User: The target is an EfeO-type cupredoxin-like domain-containing protein from a Candidatus Bathyarchaeota archaeon.

Target sequence: MRPVGVGNTAVFTVVMADEGANVGFNGSKFQPPPWPVMNVTLGQNVIIHVINNDSVEAHGFQIATYFSQGLGQAGLAPGKCFDVRFTATIAGSFMVTCDIFCVIHQFMLDGVLNVSP

Starting antibody Fv, each chain numbered sequentially: VH: EVQLQESGPSLVKPSQTLSLTCSVTGDSITNNWWSWIRKFPGNKLEYMGYIANNGGALYHPSLKSRISITRDTSKNQHYLQLSSVTTEDTATYYCANLLLEYWGEGTLVTVSA VL: DIVLTQSPATLSVTPGDSVSLSCRASQSIHFLLHWYQQKSHESPRLLIKYAKQSASGIPSRFSGSGSGTDFTLSINSVETEDFGMYFCQQIDEFPYTFGGGTKLEIK

The two are predicted to dock like this:
């Protein structure tokens, strides 16, 4: 995904869904891993708009190092949105996963945030 | 490194409950989703079900009336219980993570009168 | 349940031969197929994930191809340690079913 933002801010949208074109994270059921891929540079501010477009099930969202367990055990409720915000202060590749029970979990294990020096 | 080891009885009588333990070392069981798989005589594999990192579980439809997968986070173990066993449940039982990247050594369970 | 049909059931080869093992799904599973190897007296080992991606530590002579309903595991120049059982597994829909296996044996 290419970021959209103002100045030194990268902005992404991640849709979580259990039907339609976006099953998984941004349709990860239909895209070979890794998916989604979010690329930023060291020092950028990051905003990720997380949308749960599932009418029934809550879903989790976490990014290793940067946003771990931030939605808690309940996750993001059906139909709700949440903005994940951080500054990319550590370079590397970081897994983006669902961290709560869901029936499509196998599709929500292979997202990645890449932070380039 | 994550290591998995199954333990439990190797012989179970029909109508009893098969109970197995998977001991996990090298990481907390709350950091992964864990599964049980069995291999029947004749090399047939069956994915029995899994337990999520928060304790929720999903079971193979053919087993759901007699299977339970549970965990004890303080012992870093997860468990399989299969009730009302028959000789058709004779198999090698493996524990693993959700998508089967890490497997235990397996334990043969024979159901015999 | 999604049925995976592996063929052949047994494949007899000489070390150095190159071989292909087939897995066919009863409905499209896109790329959502994994391959495992199980040698005698060992636990299964993940070889190929998502039809084409090599698992960590797997020799480059193993490769996967295919999508939809037809999938192939290829072994280029079989080595003596490669003999054993090979299973495919789908992860498109729970329960995550396996194929019946292909036994790779020495000729």

Expert: All structures and outcomes here are computed predictions, not measurements.

User: Would heavy W33F/L99R tighten or loosen the grip on the target?

Expert: Tighten it, by prediction, so this becomes the template. In CDR-H3, Arg99 keeps leucine's contact with target Leu109, adding a salt bridge to Asp110 and a hydrogen bond to the Gln106 backbone. In CDR-H1, Phe33 retains target Phe101 and His105 but loses Ile100. The charge pairing plausibly helps, though neither substitution is tested alone.

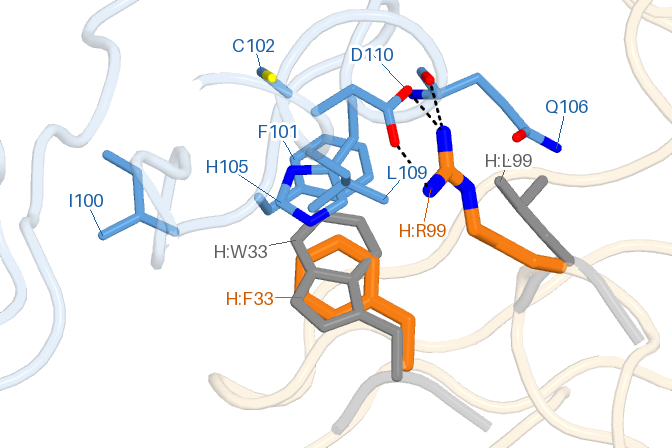
Heavy W33F/L99R near target Phe101, His105 and Asp110, with old side chains gray, new ones orange and target residues blue. The close-ups each come from a single predicted structure, whose polar contacts are dashed; a bond that most other predictions lack is treated as absent in the text.

User: Describe how heavy Y50W with light F31A binds compared with the template.

Expert: It is predicted to bind more weakly. Heavy Trp50 still meets target Phe101 but lacks tyrosine's hydrogen bond to the Cys102 backbone. Light Ala31 gives up the ring that covered target Phe30, Gln31 and Pro32. Either loss could be responsible.

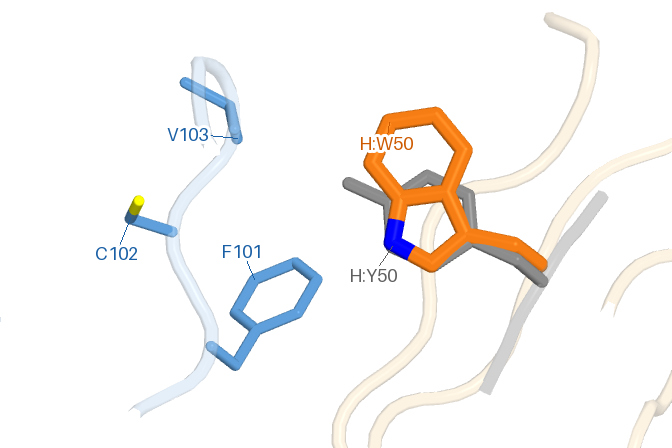
Heavy Y50W beside target Phe101 and Cys102.

User: Would light Y96R be worth keeping?

Expert: No, predicted binding declines sharply. Tyr96 in CDR-L3 rests against target Gln106, whereas the mutant cannot be placed reliably on the target. A flexible, charged side chain probably replaces that ring poorly.

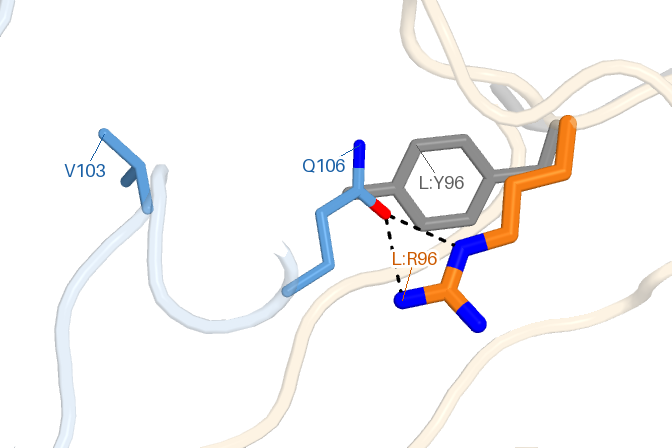
Light Y96R near target Val103 and Gln106.

User: Would heavy N54R tighten or loosen the grip?

Expert: Neither, the predictions suggest, so the template stands. Asn54 in CDR-H2 only grazes target Phe101, while arginine reaches Ile100 and Gln73, hydrogen bonding to the latter's backbone. The cost of immobilizing a long side chain may offset these contacts.

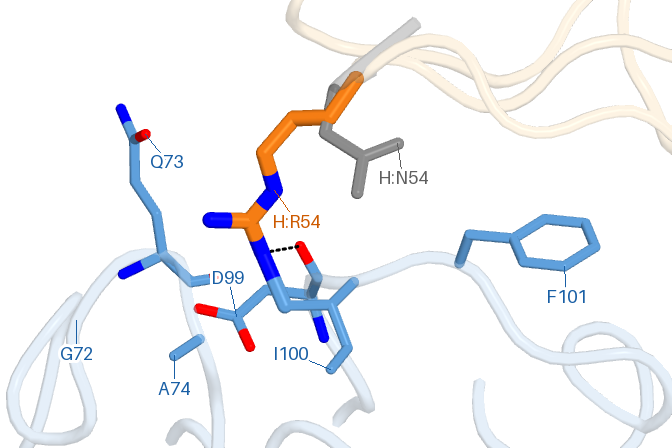
Heavy N54R near target Gln73 and Ile100.

User: How does heavy R99M with light Y50D compare?

Expert: Predicted binding is far weaker, with no dependable binding arrangement. Both original residues engage target Asp110, heavy Arg99 by a salt bridge and light Tyr50 by a hydrogen bond. Methionine removes the positive charge, and aspartate may repel Asp110 while giving up the ring against target Pro33.

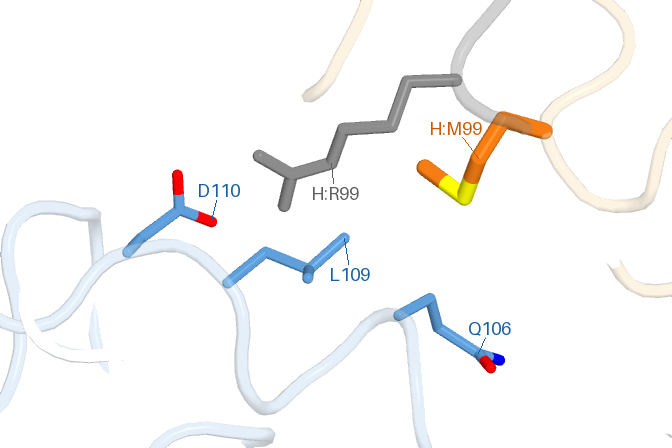
Heavy R99M near target Leu109 and Asp110.

User: Is light H30Y/Y96L worth adopting?

Expert: No, modelled binding declines. Tyr30 touches target Phe30 as histidine did, but Leu96 scarcely reaches target Gln106. Neighboring contacts also shift, with heavy Arg99 losing its bond to the Gln106 backbone. The lost ring at 96 is the likelier cause.

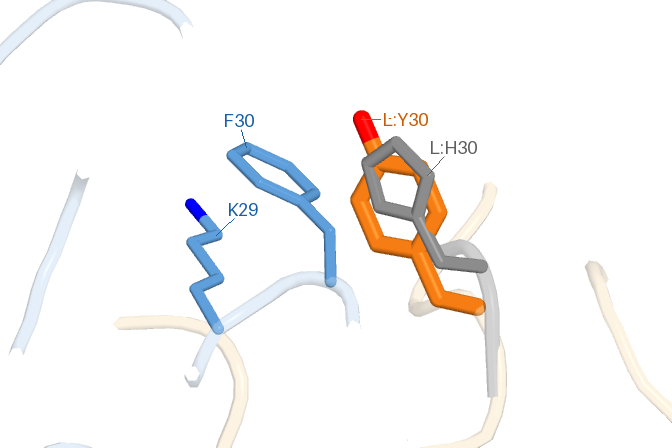
Light H30Y beside target Lys29 and Phe30.

User: Would heavy R99Y tighten or loosen the hold?

Expert: Loosen it greatly, by prediction, leaving the docking uncertain. Tyrosine cannot reproduce the salt bridge to target Asp110. Since the starting design docks with leucine here, the ring's bulk may matter as well as the missing charge.

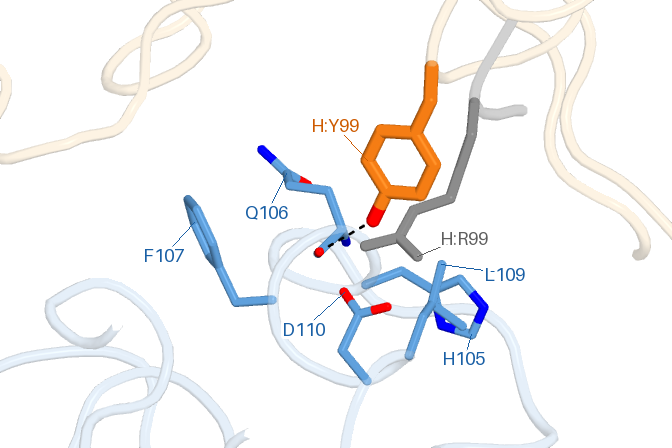
Heavy R99Y near target Gln106, Leu109 and Asp110.

User: Describe how heavy L98F binds relative to the template.

Expert: It is predicted to bind far more tightly and becomes the template. Leu98 in CDR-H3 touches only target His105, while phenylalanine spans His105, Gln106 and Leu109. Its broad ring probably fills space leucine left open. Heavy Phe33 and Asn54 also gain contact with target Ile100, though hydrogen bonds to the target's Gln106 and Lys29 backbones are lost.

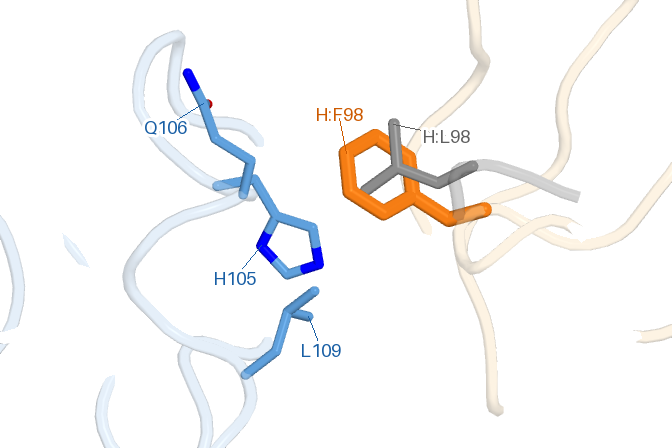
Heavy L98F beside target His105, Gln106 and Leu109.

User: Would heavy F98W with light Y50D/Y96D be worth keeping?

Expert: No, expected binding falls steeply, and no trustworthy complex emerges. The aspartates remove tyrosines that hydrogen bond to target Asp110 and Gln106, and tryptophan may overfill the space at heavy 98. Their individual effects cannot be separated.

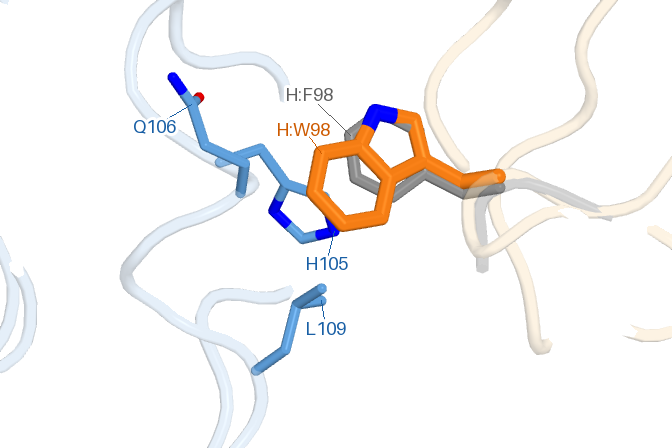
Heavy F98W, laid onto the template's pose, near target His105, Gln106 and Leu109.

User: Would heavy Y50N/N53S with light L32F tighten or loosen the grip?

Expert: Loosen it severely in the model, with no reliable placement. In the template, heavy Tyr50 engages target Phe101 and Cys102, heavy Asn53 bonds to the Asp99 backbone, and light Leu32 meets Lys29 and Phe107. Shortening the heavy residues could sacrifice contacts, while the new light-chain ring could crowd the target.

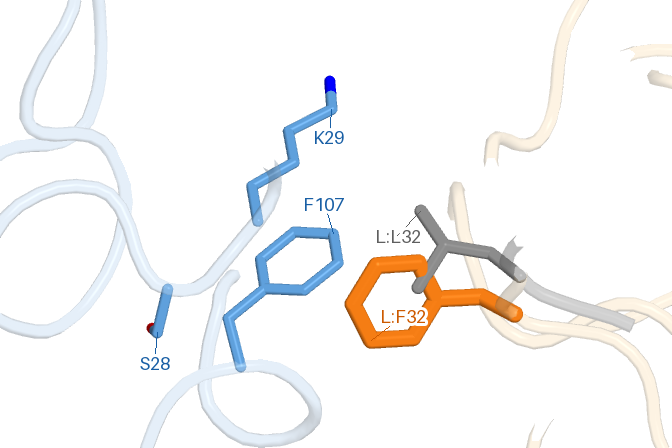
Light L32F near target Lys29 and Phe107.

User: How does heavy I29R with light H30Y/K52T compare?

Expert: It is predicted to bind more tightly and is the new template. Heavy 29 and light 52 have no consistent target contact before or after, and light Tyr30 still meets target Phe30. Contact with target Asp99 passes from heavy Asn53 to heavy Phe33. These contacts do not explain the gain.

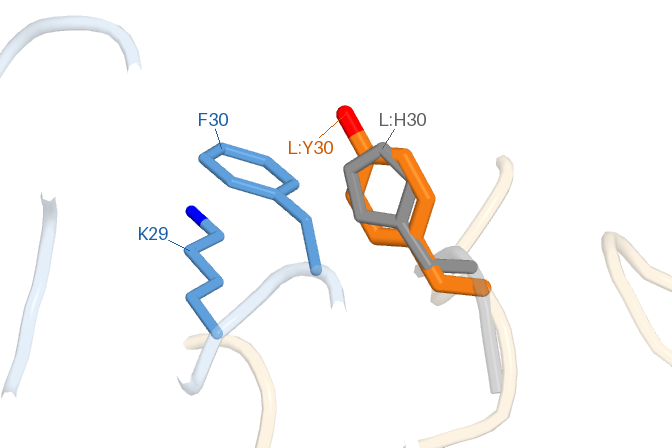
Light H30Y near target Lys29 and Phe30.

User: Is heavy Y50L/A52Y/R99I worth adopting?

Expert: No, computed binding drops sharply, without a convincing docked structure. Leu50 cannot make tyrosine's bond to the target Cys102 backbone, and Ile99 cannot pair with target Asp110. Tyr52 also adds bulk where alanine sits against target Phe101. Any of these could contribute.

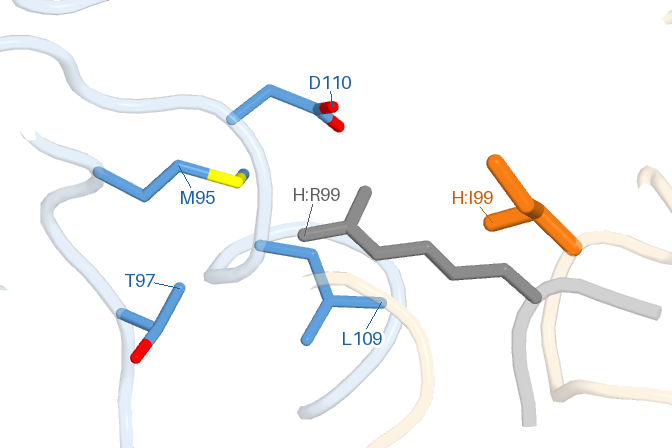
Heavy R99I near target Leu109 and Asp110.

User: Would heavy F33H tighten or loosen the hold?

Expert: Loosen it, the model suggests. Phe33 lies against target Asp99, Ile100, Phe101 and His105. Histidine hydrogen bonds to His105 and the Ile100 backbone, but stays packed only against His105. Broad nonpolar coverage seems more valuable here than added hydrogen bonds.

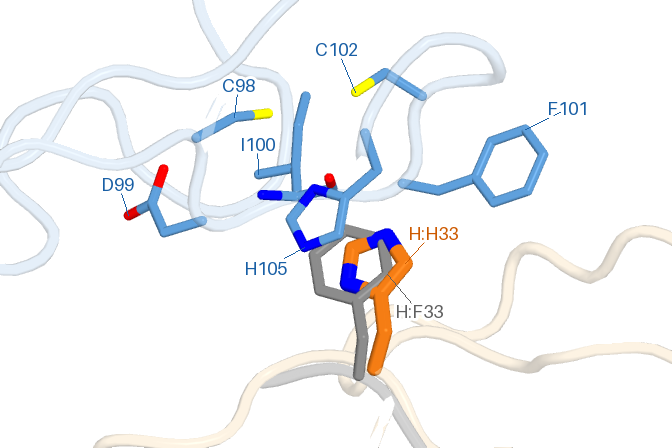
Heavy F33H among target Ile100, Phe101 and His105.

User: Describe how heavy F33L/G56P/F98H binds against the template.

Expert: Far more weakly, by prediction, and its position on the target is unresolved. Both phenylalanines touching target His105 give way to smaller side chains. Proline may also distort CDR-H2, where Gly56 brushes target Phe101. No single substitution can be blamed.

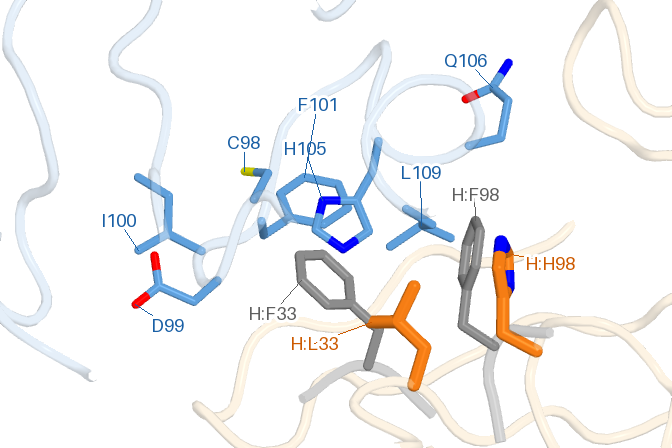
Heavy F33L/F98H near target Phe101, His105 and Leu109.

User: Would light T52S be worth keeping?

Expert: Not especially; predicted binding barely changes, and Thr52 stays. Neither side chain at this CDR-L2 position engages the target consistently, so losing a methyl group probably matters little.

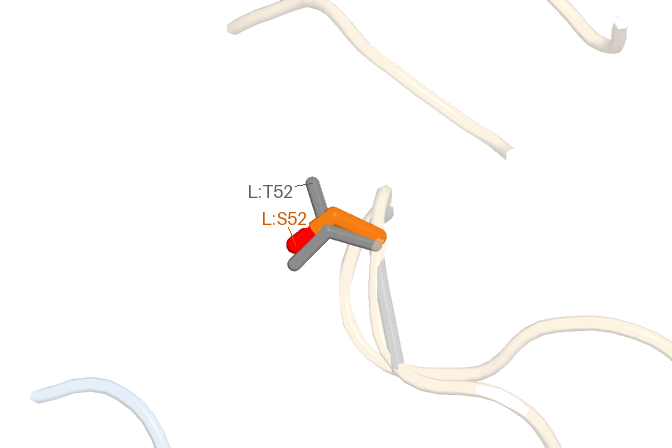
Light T52S, with no target residue close enough to draw.

User: Would heavy A57D with light Q53M/I91N tighten or loosen the grip?

Expert: Loosen it, as modelled. Light Met53 touches target Pro33 but loses glutamine's hydrogen bond to that backbone. Light Asn91 preserves the main-chain bond to target Gln106, and heavy 57 still only skims target Phe101. Heavy Phe33 loses target Asp99. The missing hydrogen bond is one possible cause.

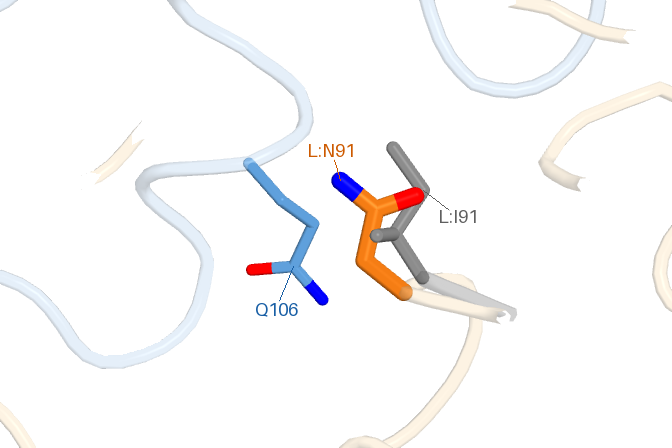
Light I91N beside target Gln106.

User: How does heavy N54H/G56Y compare?

Expert: Predicted binding is far weaker. In this template, Asn54 touches target Ile100 and bonds to the Gln73 and Phe101 backbones; histidine keeps none of this. Tyr56 settles against Phe101, but heavy Tyr50 loses its bond to target Cys102 and heavy Leu58 loses target Val103. The added bulk may displace CDR-H2.

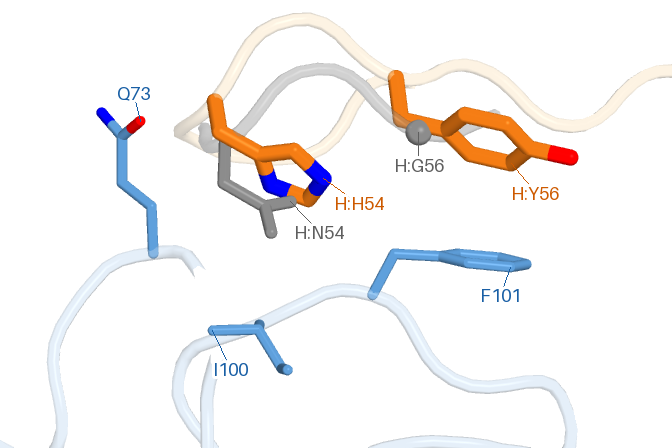
Heavy N54H/G56Y near target Gln73, Ile100 and Phe101.

User: Which design is best overall, and what does this target want?

Expert: The best carries heavy I29R/W33F/L98F/L99R and light H30Y/K52T. It is predicted to bind far better than the start, with a confidently modelled interface.

Final sequence: VH: EVQLQESGPSLVKPSQTLSLTCSVTGDSRTNNFWSWIRKFPGNKLEYMGYIANNGGALYHPSLKSRISITRDTSKNQHYLQLSSVTTEDTATYYCANFRLEYWGEGTLVTVSA VL: DIVLTQSPATLSVTPGDSVSLSCRASQSIYFLLHWYQQKSHESPRLLIKYATQSASGIPSRFSGSGSGTDFTLSINSVETEDFGMYFCQQIDEFPYTFGGGTKLEIK

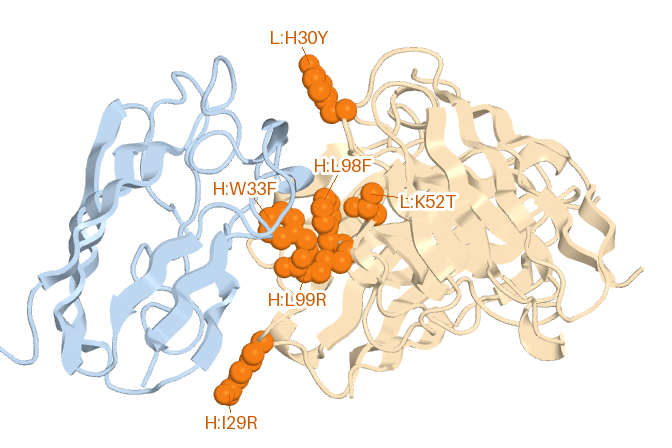
The final complex, with the target pale blue, the binder pale orange and side chains differing from the start as orange spheres.

The predictions favor phenylalanines at heavy 98 and 33, covering the target from Ile100 and Phe101 to His105, Gln106 and Leu109. Heavy Phe98 is the clearest individual gain. They also favor heavy Arg99 opposite target Asp110, and light Tyr96 against target Gln106.

With less certainty, since these change only in combination, they favor keeping heavy Tyr50 at target Phe101 and Cys102, light Tyr50 at target Asp110, light Gln53 at target Pro33, and light Phe31 over target Phe30 to Pro32. Light Asp92 forms a salt bridge with target Lys29 but is never varied.

They argue against histidine at heavy 33, tyrosine at heavy 99 and arginine at light 96, and more tentatively against acidic residues near target Asp110 or extra bulk in CDR-H2 beside target Phe101.